# A nanobody against an Asgard AsnC/Lrp domain

Our target was an AsnC/Lrp ligand-binding domain from a transcription regulator of the Asgard archaea. The site combined a helical patch with an adjoining strand. The structures and binding effects we'll discuss may be plausible, but all were computed and none measured.

Target sequence: MIKGLMVIKAEAGRWKAVVEELRKLKKIKSISTLAGIYDLLVEIQVNEMEELNEIMLEKIDRIEGIINTNTFIVLKDYK

Starting nanobody: EVQLVESGGGLVEAGGSLRLSCVASGLTALIHGMAWFRQVPGQEREFVSHIRWSRDTTYYADSVKGRFTISRDNAKNAMYLQMNELKPDDTAVYYCAATAGFIRDVGDASLYNFWGQGTQVTVSS

The two are predicted to dock like this:
Amino acid sequence: MIKGLMVIKAEAGRWKAVVEELRKLKKIKSISTLAGIYDLLVEIQVNEMEELNEIMLEKIDRIEGIINTNTFIVLKDYK
Amino acid sequence: EVQLVESGGGLVEAGGSLRLSCVASGLTALIHGMAWFRQVPGQEREFVSHIRWSRDTTYYADSVKGRFTISRDNAKNAMYLQMNELKPDDTAVYYCAATAGFIRDVGDASLYNFWGQGTQVTVSS
């Protein structure tokens, strides 16, 4: 199990449309709106790194209204 | 993380050609695109070219269009810059850079997450 976290900066007034496109993706486990320099936080869970790469390049990067994203791989969760 | 290593720099006469290479290692599945920037001492880094991993879309600074070609080899995790018709004004340290996300403004150096050490290109008259 690989957990990726992605922060997204969206065009002003476009974040709802971005959320609707993201909700179509089964491997996305949560979408949060943020107050800060990014607008959205997305949690992605996949079985292999290549699956994460495919979602990023073939799905998310094609969503209109995104200014930039950054992806992080979760190494360890602390409770 | 992602490590980037450039090679292929050197001294060349005006009108000549060089091919730069950048090899990525580490968590390369995070890469959304790669770029070349260049820097002359005392100046800010200047955008040269970018290639997106999505659809292999390419971008060039106006000063290099028609002379430089960016390409990549996914199997080798490598990006290349073929530099033809080199001019003294092309003299600079060339840096490879990569993003761990989508960026719309490919010329904004502040959006690039990973950088190589640079390789010197010197074009003599």

Numbering ran sequentially along each chain, without an antibody scheme. The nanobody's CDR1 and CDR2 faced the target's helical residues M49 to R62, while CDR3 paired with the strand from I67 onward. Every edit was in the binder, and each mutant was compared with the parent sequence, the best design up to that point.

## The strand and its neighboring helix

We began with I103F, where isoleucine had rested against target N68. The prediction was a probable large impairment. No reliable binding pose emerged, suggesting that a rigid ring fitted poorly beside the strand.

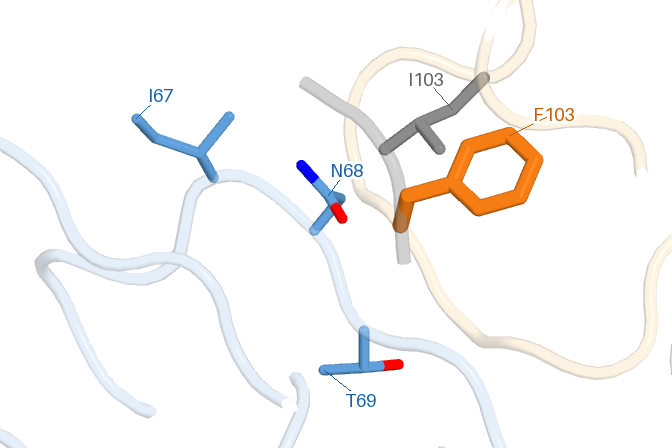
I103F near target I67, N68 and T69, with the old side chain gray, the new one orange and target residues blue. Dashes in these pictures mark polar contacts in a single prediction; the description keeps to bonds found in a majority of the models.

Next came L30P, R55P and A100S. Leucine had touched target T71 and I73, arginine had lain against R62, and alanine had paired with T71's backbone. This set seemed strongly unfavorable to predicted binding. Serine gained a hydrogen bond to target N70, but binder A29 lost M49 and N53, perhaps because proline distorted CDR1.

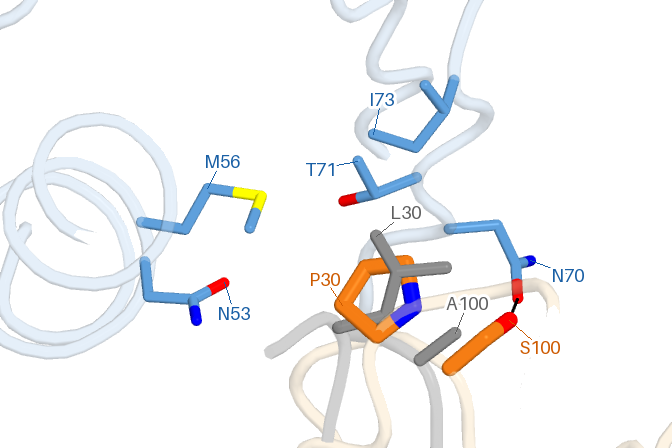
L30P and A100S near target M56, N70, T71 and I73.

H32R replaced a histidine that touched target M56 and L57 and hydrogen-bonded to D61. With it, the modelled binder appeared to fall far short of the parent sequence. You might expect a salt bridge, but arginine lost D61 altogether, probably being too long for that spot.

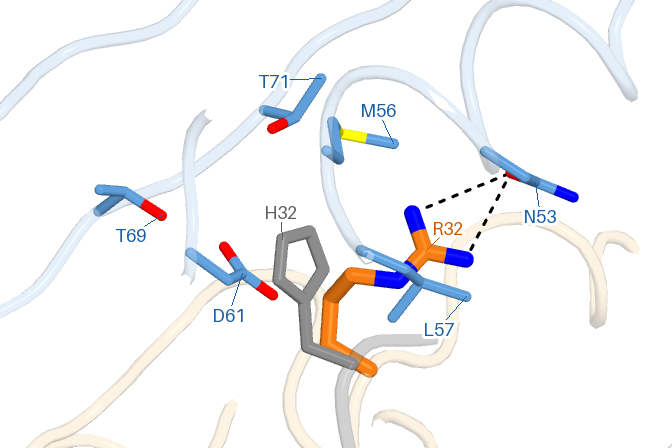
H32R near target M56, L57 and D61.

R55L and F102L changed the arginine beside target R62 and the ring lying on D61, I66 and I67. The computed verdict was a probable large impairment. Binder L102 kept the backbone pairing but missed I67, L55 made no steady contact, and H32 lost D61. Leucine may have filled the ring's space poorly.

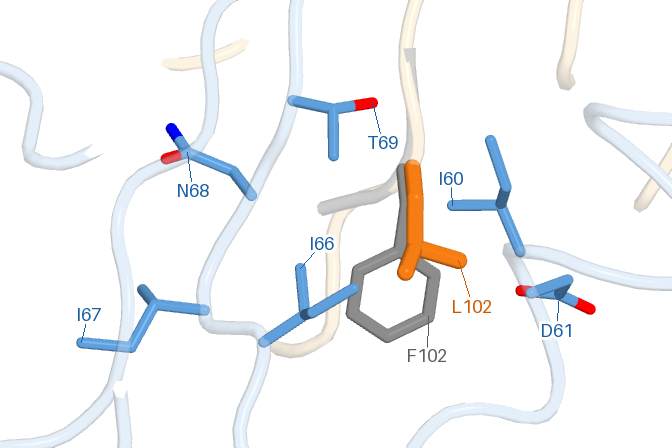
F102L near target D61, I66, I67 and T69.

## Around target N70, L57 and D61

Then we had R55G, T57S and A100N. Arginine had faced target R62, threonine had no steady contact, and alanine held T71 through its backbone. The combination seemed favorable to predicted binding and became the parent sequence. Asparagine hydrogen-bonded to target N70, which binder N113 released, and added a bond to T71's backbone. Glycine removed a positive charge beside R62. Either could have helped, and neither was tested alone.

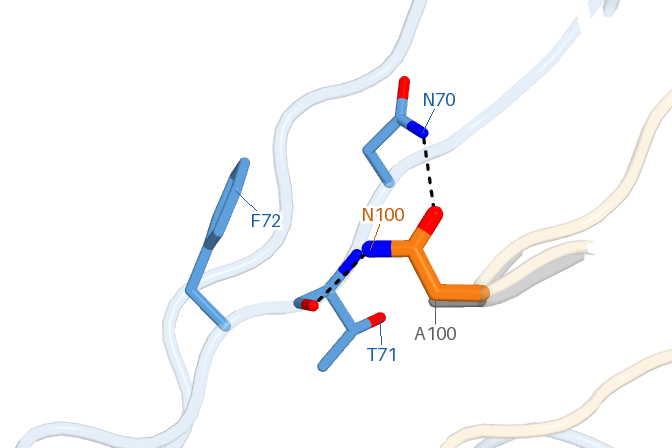
A100N near target N70, T71 and F72.

W53V shrank a tryptophan lying on target L57. This mutant appeared to underperform the parent sequence in the prediction. Valine still reached L57, but binder A29 and S54 lost hydrogen bonds to the helix, so the large ring may have braced both loops.

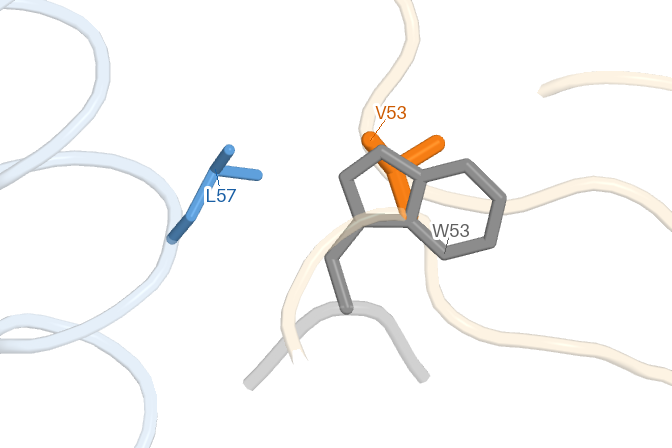
W53V beside target L57.

S54T and F102Y altered the serine bonded to target L57's backbone and the ring over D61, I66 and I67. The predicted effect was a probable improvement, and both edits joined the parent sequence. Threonine kept the bond while shifting its packing from L57 to R62, and tyrosine kept the ring's contacts. Those similar contacts didn't reveal which edit helped.

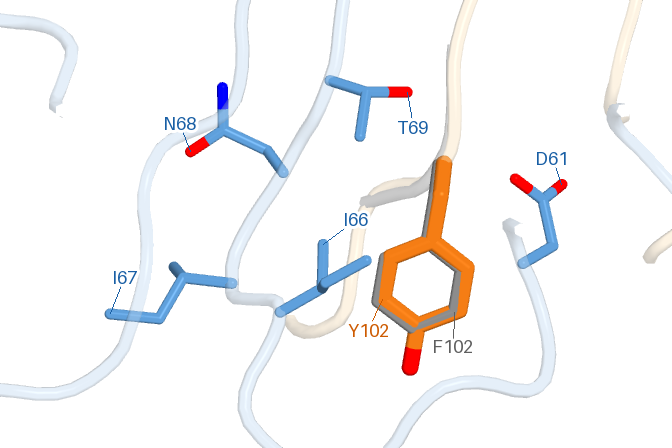
F102Y near target D61, I66, I67 and T69.

T54Y, N100T and Y102H changed the residues holding target L57, N70 and the patch around I66, respectively. They seemed very unfavorable to modelled binding. Binder T100 lost N70, H102 bonded to D61 but left I66 and I67, and Y54 bonded to target N53 instead of L57. The new polar contacts apparently couldn't repay the losses.

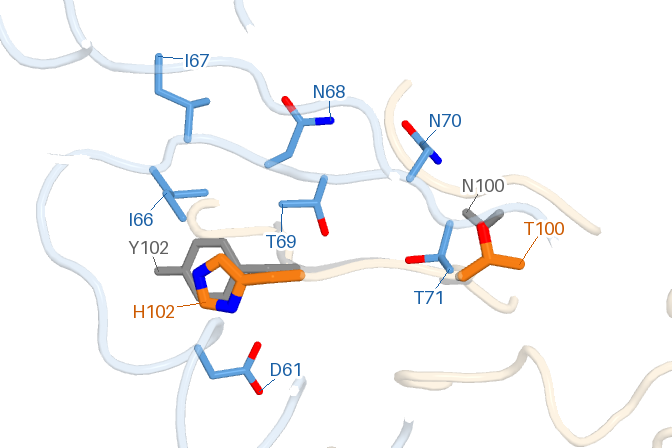
Y102H and N100T near target D61, I66, I67 and N70.

## The rim and the CDR3 contacts

T28V changed a CDR1 threonine with no steady target contact. The binder appeared to match the parent sequence in predicted binding, and the edit wasn't kept. Valine made no steady contact either, which likely explains the indifference.

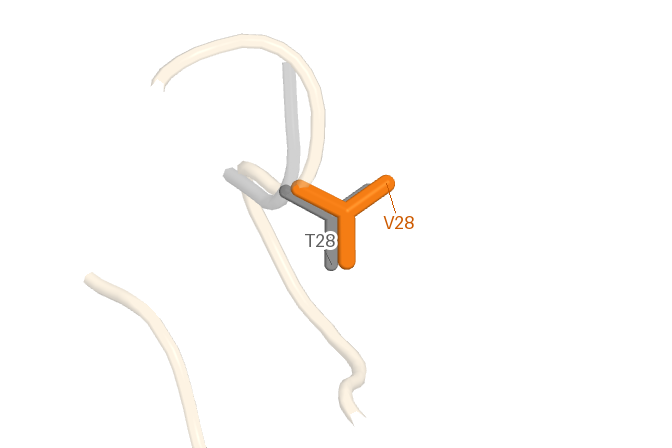
T28V, with no target residue close enough to be drawn.

T54Y returned with N100Y, replacing side chains bonded to target L57, N70 and T71. The calculation pointed to a probable large impairment. Binder Y100 lost N70, and as before with Y54, binder H32 and W53 came off L57. That repetition suggested the tyrosine at 54 crowded its neighbors.

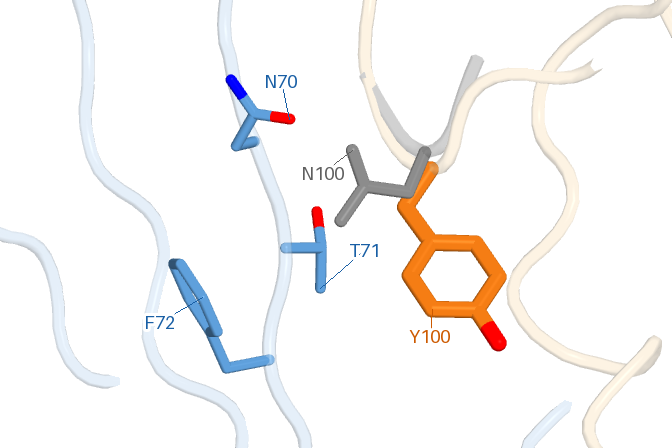
N100Y near target N70, T71 and F72.

L30W, N100L and R104N came together. Leucine had touched target T71 and I73, asparagine had bonded to N70, and arginine had formed a salt bridge with E11. The trio seemed highly unfavorable to predicted binding. No dependable pose remained, though added bulk and lost polar partners were plausible causes.

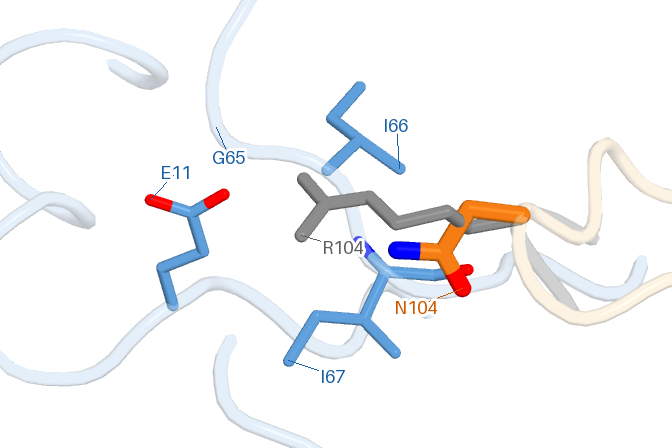
R104N, laid onto the parent's pose, near target E11, I66 and I67.

In G55S, I103R and L111F, glycine had grazed target R62, isoleucine had touched N68, and leucine had no steady contact. The modelled binder appeared to trail the parent sequence badly. Its placement was uncertain, as with I103F, hinting again that position 103 disliked larger side chains.

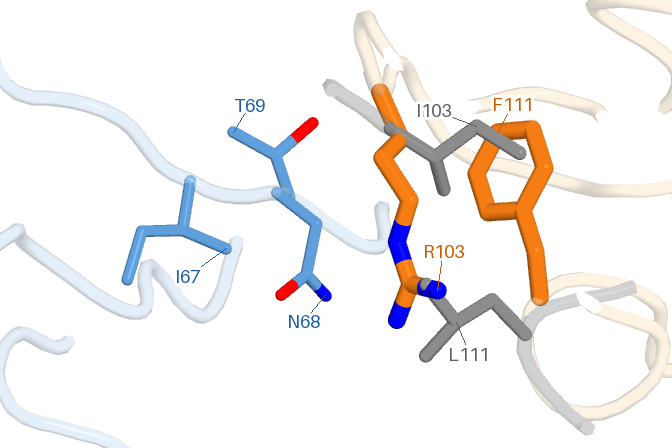
I103R and L111F near target I67, N68 and T69.

N100E, G101A and R104Q replaced the partners of target N70 and E11, plus a glycine brushing T69 and N70. The forecast was a probable large impairment. There was no trustworthy pose to inspect. Glutamine couldn't form the salt bridge, and alanine may have crowded the strand.

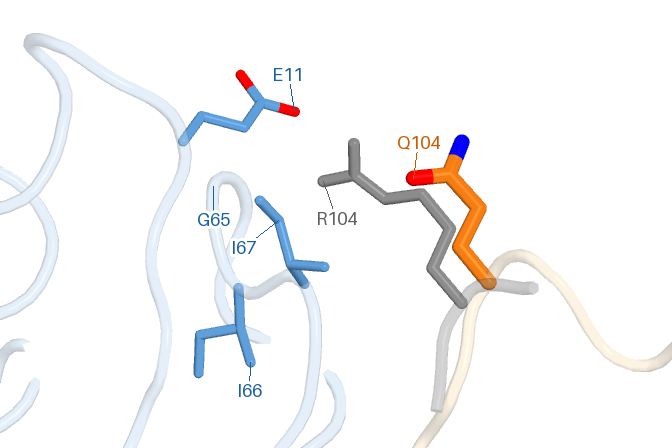
R104Q, laid onto the parent's pose, near target E11, I66 and I67.

## Between helix and strand

T54E and Y102N removed the hydroxyl bonded to target L57's backbone and the ring covering I66 and I67. The pair seemed sharply unfavorable to computed binding, leaving no convincing pose. Glutamate cannot normally donate a hydrogen bond, and asparagine presumably offered too little nonpolar surface.

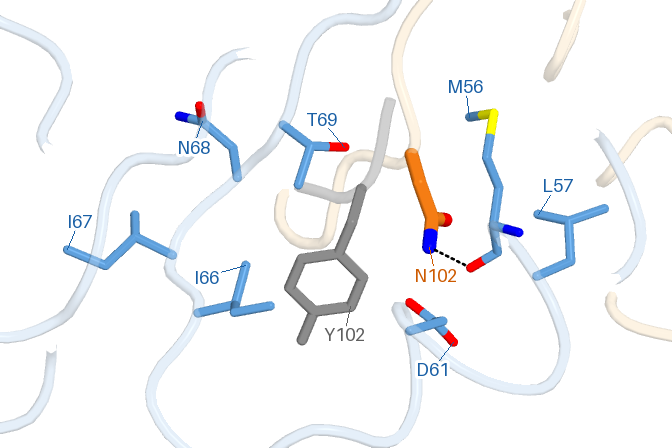
Y102N near target D61, I66, I67 and T69.

W53L, Y102K and I103E changed the residues lying on target L57, the I66 patch and N68. With these, the binder appeared far weaker than the parent sequence in the prediction. Lysine bonded to D61's backbone but lost I67, while leucine and glutamate only skimmed the target. Poorer packing was the likely cost.

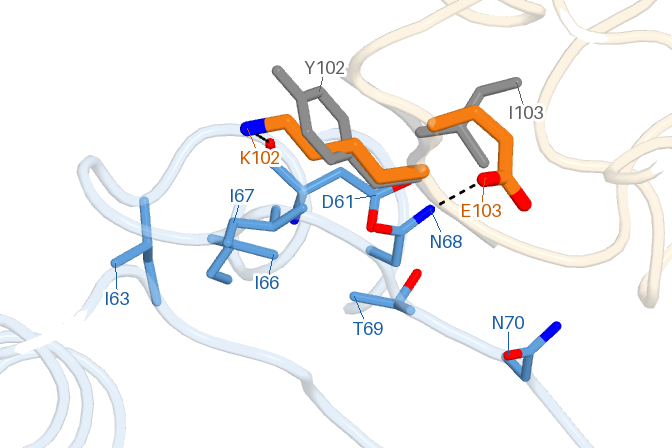
Y102K and I103E near target D61, I66, I67 and N68.

T99S trimmed a CDR3 threonine with no steady target contact. The predicted result was a probable improvement, and it entered the parent sequence. Serine only brushed target N70, but binder Y102 now packed against T69, while R104 lost its bond to I66's backbone. Removing the methyl may have let the loop settle differently.

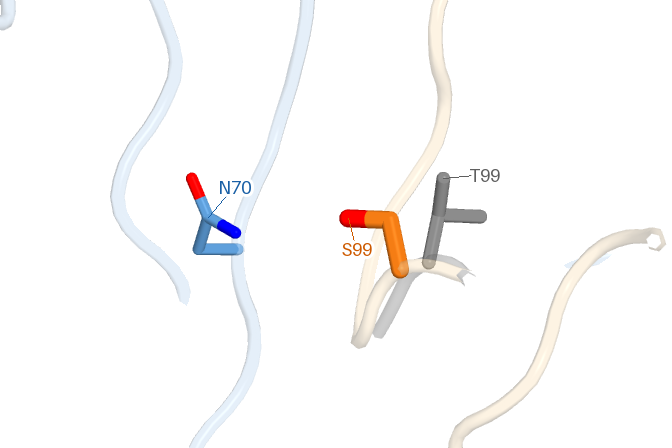
T99S beside target N70.

T54D, N100Q and Y102K again replaced the partners of target L57, N70 and the I66 patch. They seemed strongly unfavorable to predicted binding. Aspartate made no steady contact, glutamine touched N70 without bonding to it, and lysine missed I66 and I67. Even the longer amide apparently couldn't reproduce asparagine's geometry.

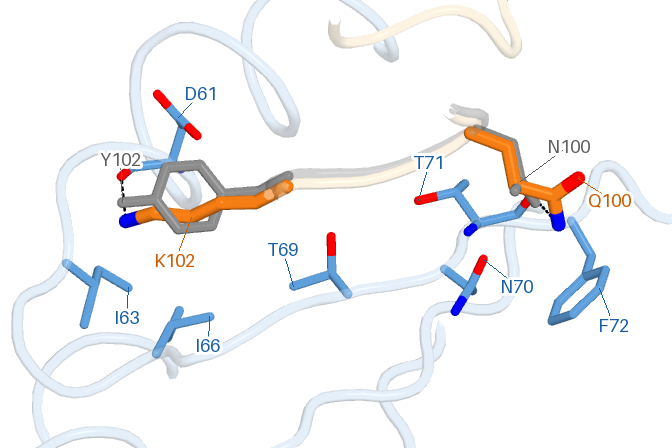
Y102K and N100Q near target D61, I66, N70 and T71.

## What this surface wants

The best design carried S54T, R55G, T57S, T99S, A100N and F102Y. Its predicted binding was far better than the start's, with a confidently modelled interface.

Final nanobody: EVQLVESGGGLVEAGGSLRLSCVASGLTALIHGMAWFRQVPGQEREFVSHIRWTGDSTYYADSVKGRFTISRDNAKNAMYLQMNELKPDDTAVYYCAASNGYIRDVGDASLYNFWGQGTQVTVSS

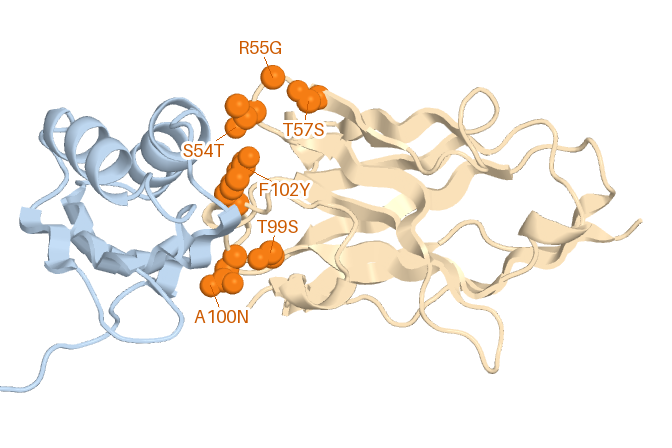
The final complex, with target pale blue, binder pale orange and side chains that differ from the start as orange spheres.

So what did the predictions favor? Along the strand, they favored backbone pairing from binder positions 100, 102 and 104 to target T71, T69 and I67. The preferred side chains were serine at 99, asparagine at 100 for N70, tyrosine or phenylalanine at 102 over I66 and I67, isoleucine at 103, and arginine at 104 for E11. Nearby, binder L30 covered T71 and I73.

On the helix, they favored binder H32 for target D61, W53 over L57, a small hydroxyl side chain at 54, and glycine at 55 beside R62.

They argued against arginine at 32, smaller residues at 53, bulky or acidic ones at 54, bulk or charge at 103, and losing the six-membered ring at 102. Only H32R, W53V, I103F, T28V and T99S were tested alone, so the other preferences remained inferences from combined edits.